Student: The target is a bacterial DUF2141 domain-containing protein: MKQILIVLSALLLLSSFSNTKEEYSLTIKVENLRNSKGVLQVALYNKDGSIPDEQYKNYYKLQTTNIESGNAEVTFKNLPKGRYAINILHDENKNGKIDKGLILPKEGIGFSNYQSIGLTNRPNYKKASFDLFQDKKIKVKVIYM

The starting minibinder has 63 residues: SKEEIKKELKEIKDEANKAVAEFVARRVARAGRPPTISDLYVSWKIQQKIDKLYEKIVEYLDQ

Folding the sequences together gives this model.
Amino acid sequence: MKQILIVLSALLLLSSFSNTKEEYSLTIKVENLRNSKGVLQVALYNKDGSIPDEQYKNYYKLQTTNIESGNAEVTFKNLPKGRYAINILHDENKNGKIDKGLILPKEGIGFSNYQSIGLTNRPNYKKASFDLFQDKKIKVKVIYM
Amino acid sequence: SKEEIKKELKEIKDEANKAVAEFVARRVARAGRPPTISDLYVSWKIQQKIDKLYEKIVEYLDQ
Repeated sequence: MKQILIVLSALLLLSSFSNTKEEYSLTIKVENLRNSKGVLQVALYNKDGSIPDEQYKNYYKLQTTNIESGNAEVTFKNLPKGRYAINILHDENKNGKIDKGLILPKEGIGFSNYQSIGLTNRPNYKKASFDLFQDKKIKVKVIYM
Repeated sequence: SKEEIKKELKEIKDEANKAVAEFVARRVARAGRPPTISDLYVSWKIQQKIDKLYEKIVEYLDQ
């Protein structure tokens, strides 16, 4: 009797594992950075209304990476299926407080799906966002003022 | 009508957003420099507030 309960309990545990949600990788490639000084900061967003996010209070995940020969690449792993948007920041001084709520005078910024930004071309989540339902690689353009 | 009000609200929103961007552009021009990222965020924050107010009013009218 007890062995049957142990086997049934194990089968229930195995069926719970079969409900694991699919997860995907997102790779962000940035080219043509104007120099290789400092770091590239990459912020990942998953909520409507969350960008442009001047104070970096609304991101889902954030990574920094070194810049090699004007290029940088970041991978976010284990992302559930959904919609996401990207902000990038070239923090040339490395004095950078990538802590929330502080934006120093930075010269390079970008958003996914944006080839230009300006006083009248304000980024928003709906336009910046994209679907992630398989592993994906995207390029994001850095824009210097 | 409700649809006429929504149309006028959208026009006011668009005009206000343009005026904010032009105000910041004139300020930058007087300083004799290109806009910085900080200048962009000044303009964008005000525009976001205007858009959010418009959206709230539209949601109210659509109840």

Where do they meet?

Tutor: Mostly on target loops. The binder's second helix lays Leu40 and Trp44 against the target's 117–123 loop, and Ile37 and Tyr41 against target Ile109, on a strand. Binder Lys45 and Asp51 form salt bridges with target Glu54 and Arg122, respectively, while the first helix covers target Leu119. All structures and outcomes here are computed predictions, plausible but untested.

Student: Taking that design as the parent, what does Asp39Tyr/Tyr41Phe/Trp44Phe/Gln48Ile do?

Tutor: Asp39 grazes target Leu119, Tyr41 meets target Glu54 and Ile109, and Trp44 and Gln48 hydrogen-bond to the target backbone at Gly118 and Ile51. The edits are predicted to impair binding severely, leaving no reliable pose. Removing both hydrogen-bonding groups may contribute.

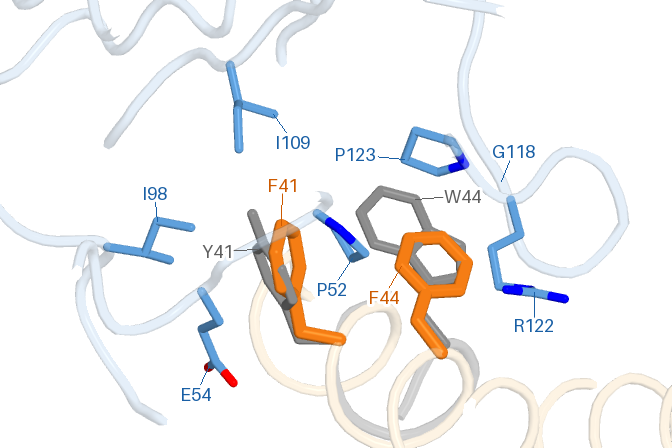
Trp44Phe and Tyr41Phe, with old side chains gray, new ones orange, and target residues including Ile109 and Gly118 blue. These views use one predicted model apiece and draw its polar contacts as dashes; the text follows the consensus of the predictions, so the two can differ.

Student: What about Ala25Phe/Tyr41Arg/Gln48Arg?

Tutor: Ala25 brushes target Leu119, Tyr41 covers target Ile109, and Gln48 lies against target Pro52 and Arg122. Predicted binding is greatly impaired, with no dependable placement. Arginine at 48 might repel target Arg122.

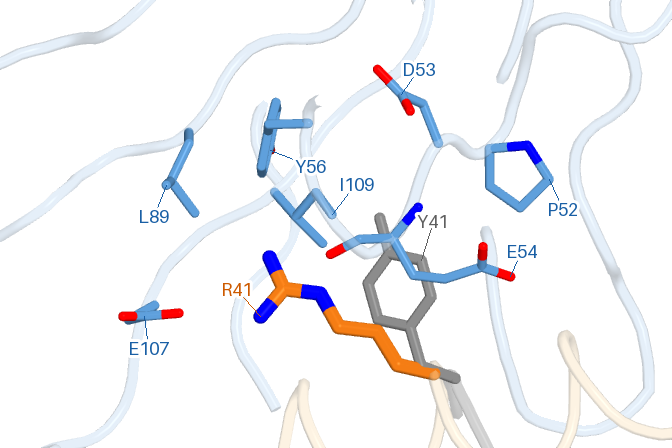
Tyr41Arg near target Pro52, Glu54 and Ile109.

Student: And Ala25Pro/Leu40Arg/Gln47Arg?

Tutor: All three old residues meet target Leu119: Ala25 lightly, Leu40 by packing, Gln47 by bonding to its backbone. This is predicted to impair binding sharply. No clear pose emerges; proline may disturb the first helix, and arginine probably suits Leu40's oily surroundings poorly.

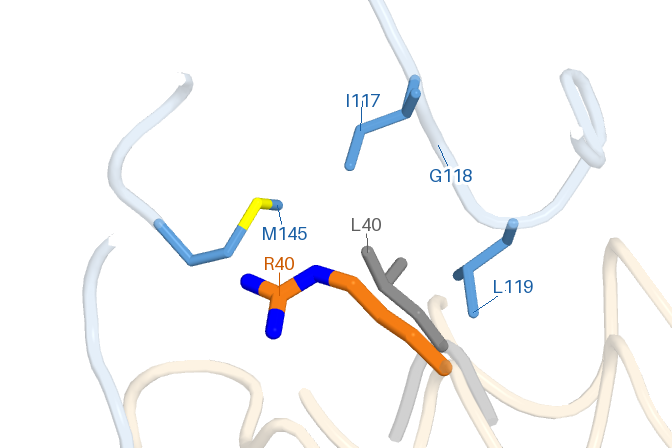
Leu40Arg laid onto the parent's pose, with target Ile117, Leu119 and Met145.

Student: How does Ala21Pro/Pro35Glu/Ile37Leu/Ser43Leu fare?

Tutor: Ala21 rests on target Leu119 and Thr120, Pro35 grazes target Met145, Ile37 lies along target residues 106–109, and Ser43 bonds to target Leu119's backbone. The design is predicted to impair binding. Glu35 gains packing, but Pro21 hardly reaches the target, and Leu43 and Trp44 lack the earlier backbone bonds, which may outweigh that gain.

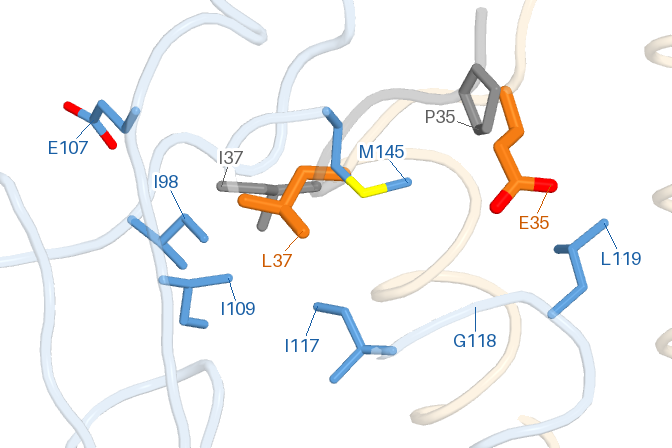
Ile37Leu and Pro35Glu with target Ile109, Leu119 and Met145.

Student: What of Ala21Arg/Ile37Trp/Ser43Arg?

Tutor: Ala21 and Ser43 both meet target Leu119, and Ile37 touches target Ile109. Modelled binding is badly impaired, without a trustworthy pose. Three larger side chains may crowd the interface.

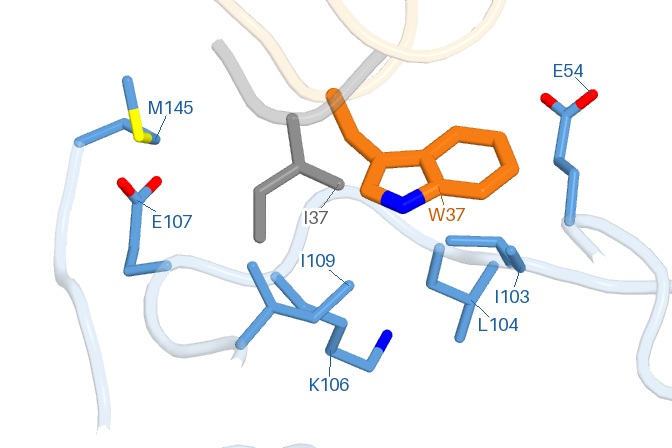
Ile37Trp laid onto the parent's pose, near target Lys106, Glu107 and Ile109.

Student: And Ala21Trp/Ile37Tyr/Tyr41Phe/Trp44Met?

Tutor: Ala21 covers target Leu119, Ile37 and Tyr41 share target Ile109, and Trp44 nestles among target Pro52, Phe111, Ile117 and Pro123. These edits are predicted to impair binding heavily. The pose is uncertain, but methionine probably cannot replace tryptophan's broad, hydrogen-bonding ring.

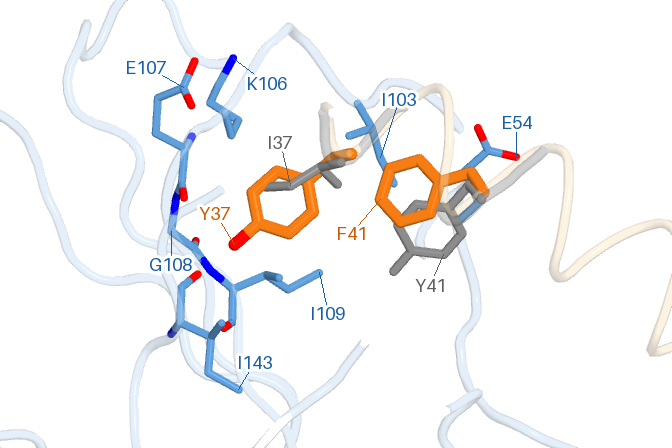
Ile37Tyr and Tyr41Phe laid onto the parent's pose, with target Glu54 and Ile109.

Student: What happens with Ala25Met/Ile37Gln/Tyr41Trp/Ser43Met?

Tutor: Ala25 and Ser43 border target Leu119, while Ile37 and Tyr41 cover target Ile109. The prediction is strongly impaired binding and no settled pose, so contacts cannot identify the cause.

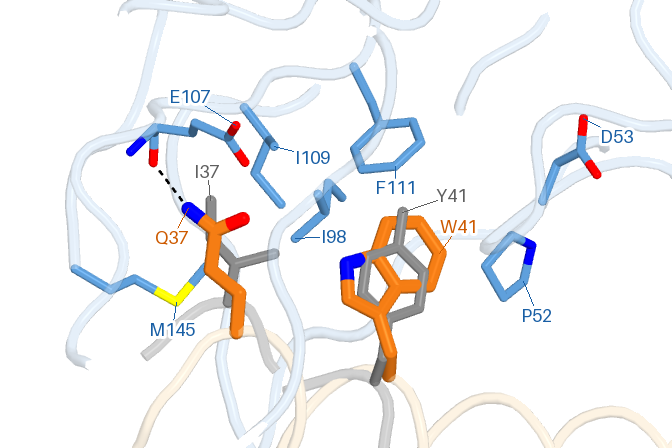
Tyr41Trp and Ile37Gln near target Pro52, Glu107 and Ile109.

Student: How about Ala21Asp/Thr36Val/Tyr41Phe/Ser43Thr?

Tutor: Ala21 and Ser43 contact target Leu119, loop residue Thr36 skims target Met145, and Tyr41 meets target Glu54. This is predicted to impair binding severely, again without a credible pose. Placing aspartate's charge against a leucine could be costly.

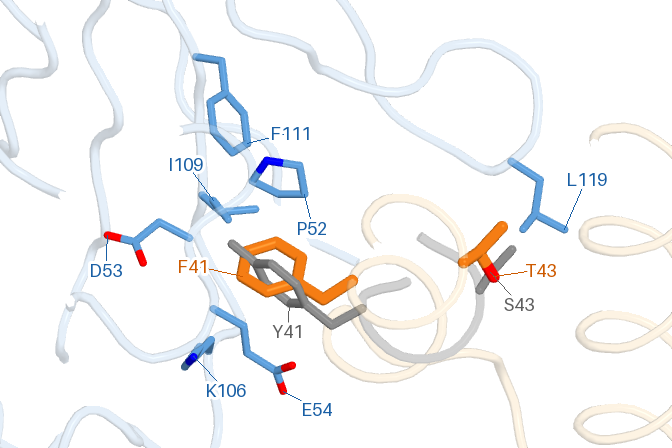
Tyr41Phe and Ser43Thr with target Glu54, Ile109 and Leu119.

Student: And Ala21Ile/Ser43Leu/Trp44Lys?

Tutor: Ala21 touches the target's 117–123 loop, and Ser43 and Trp44 bond to its backbone. Binding is predicted to be greatly impaired. No reliable pose remains, perhaps because lysine brings charge into a largely nonpolar pocket.

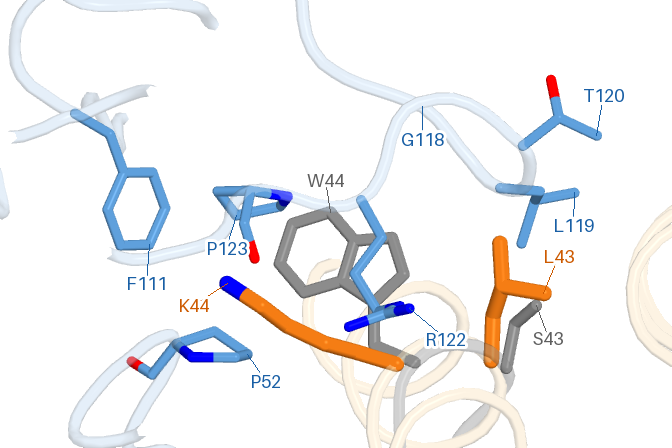
Trp44Lys and Ser43Leu laid onto the parent's pose, with target Phe111, Gly118 and Leu119.

Student: What does Pro34Lys/Pro35Leu/Gln48Asn do?

Tutor: In the binder's loop, Pro34 has no lasting contact and Pro35 grazes target Met145; Gln48 bonds to target Ile51's backbone. The edits are predicted to improve binding, and this becomes the parent. Leu35 packs against target Leu119 and Met145, and Asn48 hydrogen-bonds to target Arg122. Either gain could be responsible.

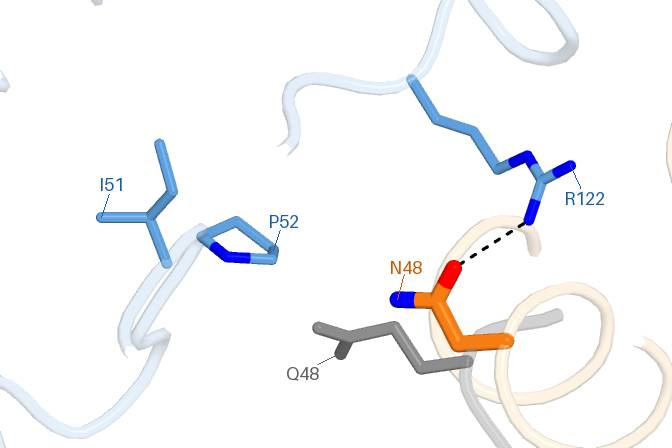
Gln48Asn with target Ile51, Pro52 and Arg122.

Student: What about Leu40Ile/Trp44Tyr/Asn48Asp?

Tutor: Leu40 and Trp44 both reach target Ile117, and Asn48 bonds to target Arg122. This is predicted to impair binding. Asp48 gains a salt bridge and Tyr44 bonds to the target backbone, but neither Ile40 nor Tyr44 reaches target Ile117, and Tyr44 also misses target Pro52 and Phe111. The polar gains apparently cannot repay the lost packing.

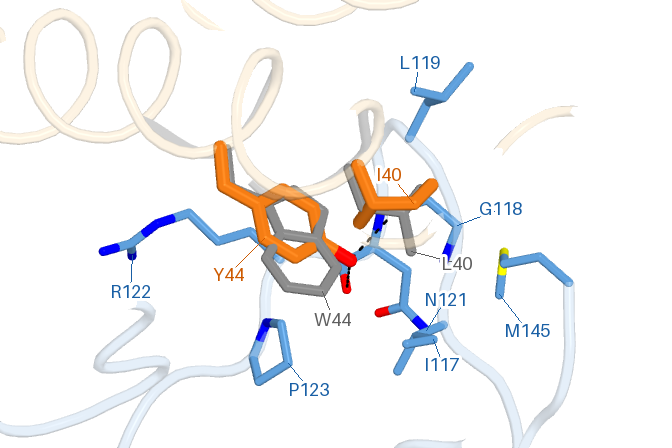
Trp44Tyr and Leu40Ile with target Ile117, Gly118 and Asn121.

Student: And Asn17Arg/Lys34Ser/Ile37Asp/Ser43Met?

Tutor: Asn17 brushes target Arg122, Lys34 is free, Ile37 meets target Pro105, Gly108 and Ile109, and Ser43 bonds to target Leu119. Predicted binding is impaired. The binder docks differently, with Asp37 bonding to target Leu119 and Thr120, possibly because its charge suits the former patch poorly.

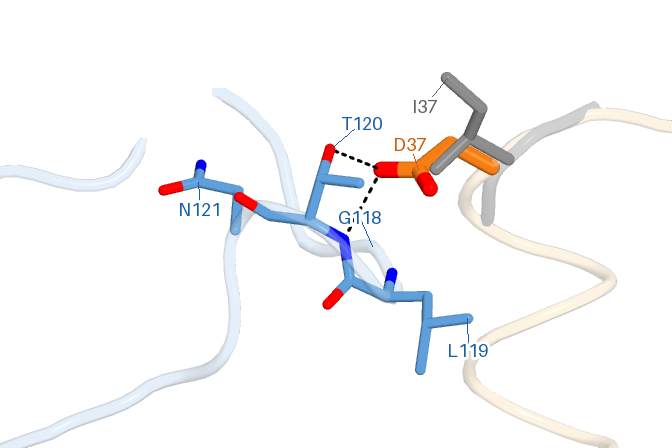
Ile37Asp with target Gly118, Leu119 and Thr120, the parent laid onto the new pose.

Student: How does Val24Ile/Leu35Pro/Ile37Leu fare?

Tutor: Val24 and Leu35 cover target Leu119, and Ile37 sits on target Ile109. The combination is predicted to impair binding. Ile24 and Leu37 keep those partners, but Pro35 only grazes target Met145. That suggests Leu35 matters, though the edit is not isolated.

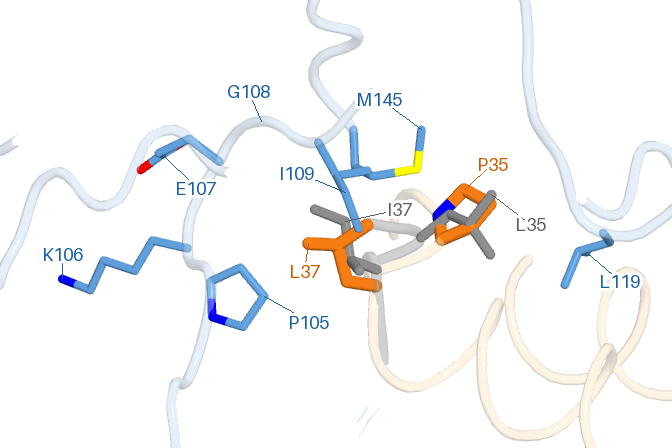
Ile37Leu and Leu35Pro near target Ile109, Leu119 and Met145.

Student: What of Ala21Phe/Val24Ile/Tyr41Lys/Asp51Asn?

Tutor: Ala21 and Val24 touch target Leu119, Tyr41 spans target Pro52, Glu54 and Ile109, and Asp51 pairs with target Arg122. Computed binding is sharply impaired, with no convincing pose. Losing both an aromatic ring and a salt bridge may explain it.

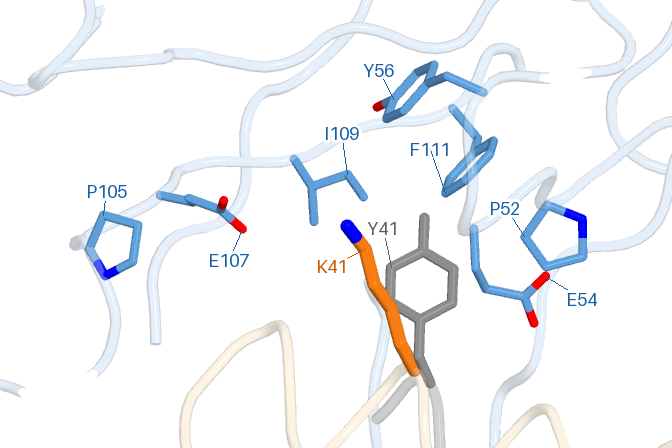
Tyr41Lys with target Pro52, Glu54 and Ile109.

Student: And Lys13Arg/Phe23Ala/Ser43Ala?

Tutor: Lys13 and Phe23 make no lasting target contact; Ser43 packs against target Leu119 and bonds to its backbone. This design is predicted to improve binding and becomes the parent. Ala43 merely brushes that leucine, and Gln47 also loses its bond there, but Ile37 gains target Met145 and Trp44 gains target Ile109. The helix may seat better, although the contacts give no clear explanation.

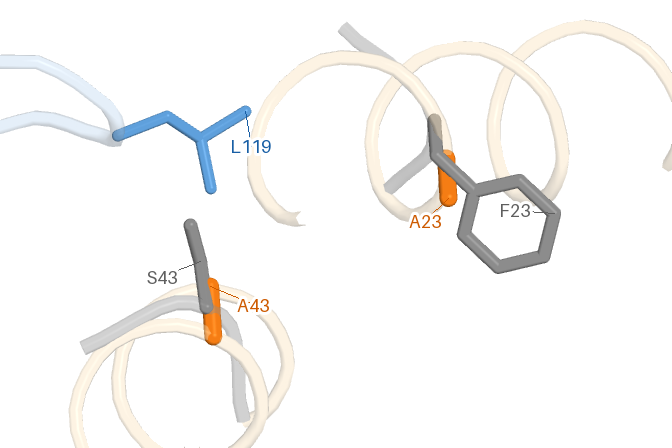
Ser43Ala and Phe23Ala with target Leu119.

Student: What happens with Ile37Trp/Ser38Met/Gln47Glu/Asn48Asp?

Tutor: Ile37 meets target Gly108, Ile109 and Met145, Ser38 is free, and Gln47 and Asn48 bond to target Arg122. The edits are predicted to impair binding. Trp37 reaches more target residues and Asp48 forms a salt bridge, but Glu47 scarcely makes contact, and Leu40 and Tyr41 lose packing. The bulky ring may displace its neighbours.

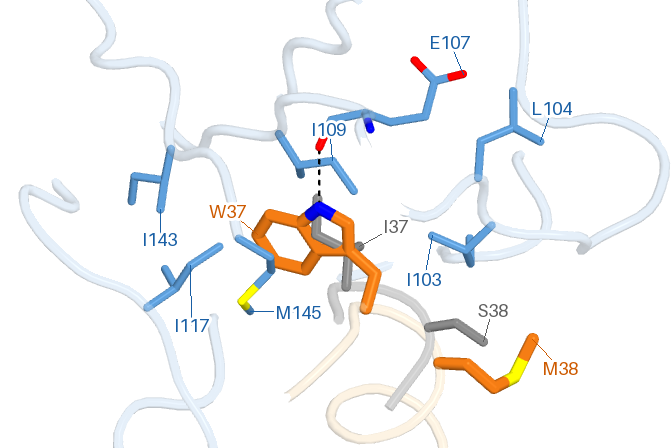
Ile37Trp and Ser38Met with target Ile103, Ile109 and Met145.

Student: How about Glu8Lys/Lys18Met/Ser38Pro/Glu55Asp?

Tutor: None of the old residues touches the target consistently. Binding is predicted to improve, making this the parent. Met18 rests on target Thr120, Pro38 meets target Ile103 and Pro105, and Ile37 and Tyr41 also reach Ile103. Proline is often tolerated near a helix's start, and the wider nonpolar contact probably helps.

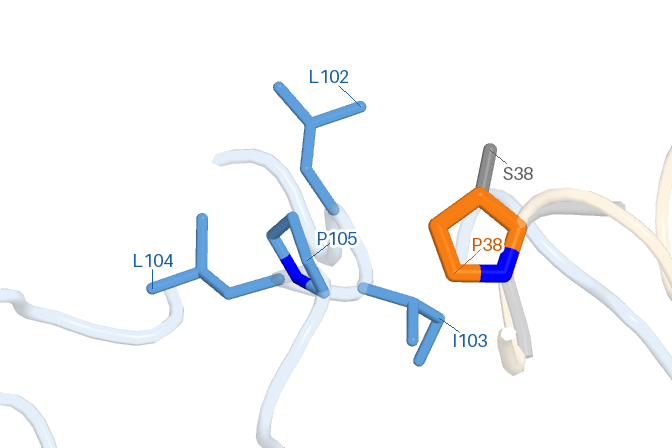
Ser38Pro beside target Ile103 and Pro105.

Student: And Ile37Leu/Leu40Tyr/Asp51Pro?

Tutor: Ile37 touches target Ile103, Ile109 and Met145, Leu40 reaches target Ile117, and Asp51 pairs with target Arg122. This is predicted to impair binding greatly. Leu37 loses target Met145, Tyr40 misses target Ile117, and the salt bridge disappears. Proline this far into the helix may also distort it.

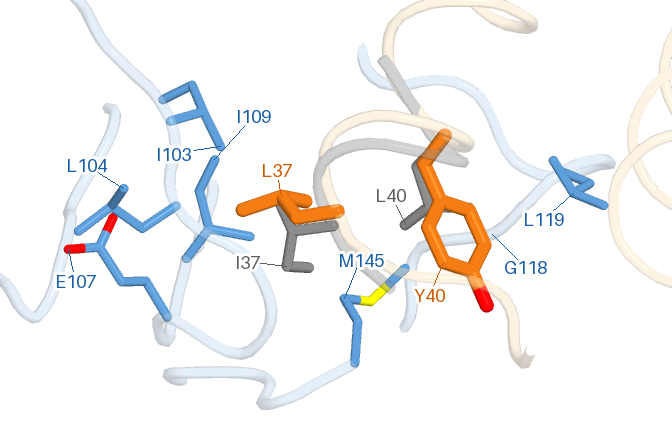
Ile37Leu and Leu40Tyr with target Ile103, Ile109 and Leu119.

Student: What does Val24Met/Leu40Phe/Tyr41Arg do?

Tutor: Val24 covers target Leu119, Leu40 reaches target Ile117, and Tyr41 spans target Pro52, Glu54, Ile103 and Ile109. Predicted binding is severely impaired. Met24 keeps its contact, but Phe40 misses target Ile117 and Arg41 retains only target Glu54. Lost nonpolar packing is the likely cost.

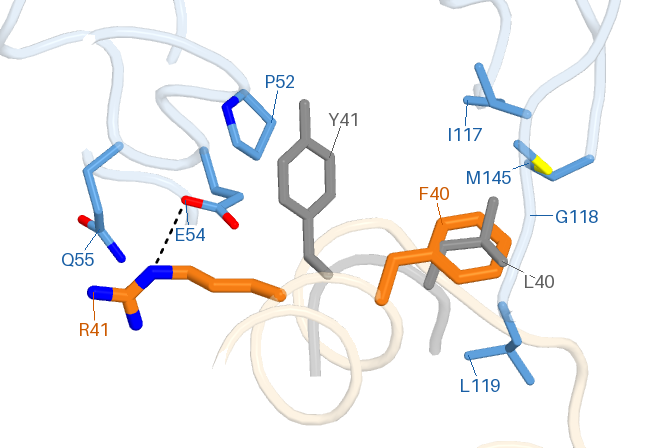
Tyr41Arg and Leu40Phe with target Pro52, Glu54 and Ile117.

Student: Which design comes out best overall?

Tutor: The one combining Pro34Lys/Pro35Leu/Gln48Asn, Lys13Arg/Phe23Ala/Ser43Ala and Glu8Lys/Lys18Met/Ser38Pro/Glu55Asp. Together these are predicted to improve binding greatly over the start, with a confidently modelled interface. Its sequence is: SKEEIKKKLKEIRDEANMAVAEAVARRVARAGRKLTIPDLYVAWKIQNKIDKLYDKIVEYLDQ

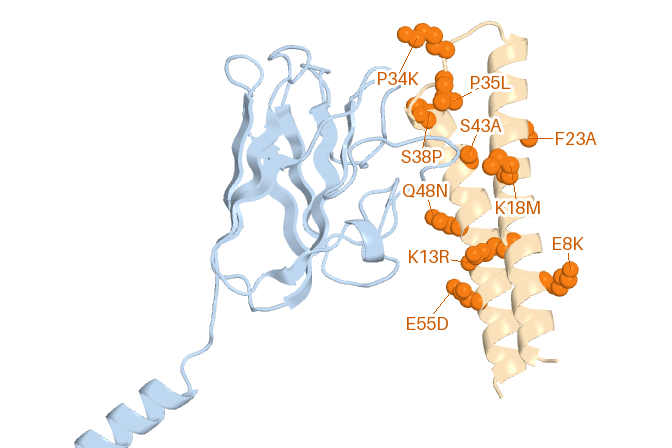
The whole final complex, target pale blue and binder pale orange, with side chains that differ from the start as orange spheres.

Student: So what does this target want from a binder?

Tutor: The predictions favor a nonpolar core on the second helix: Ile37 and Tyr41 over target Ile103 and Ile109, Leu40 reaching target Ile117, and Trp44 filling its pocket while bonding to target Gly118's backbone. Around it, they favor Ala21, Val24 and Leu35 covering target Leu119, Met18 and Pro38 extending the edges, and a small residue at binder position 43. On the polar rim, Lys45 pairs with target Glu54, while Gln47, Asn48 and Asp51 engage target Arg122.

They disfavor charge in the core, replacing Leu40, Tyr41 or Trp44, bulk at binder positions 21 and 43, and mid-helix prolines. Because the edits come in groups, each single-position preference remains an inference.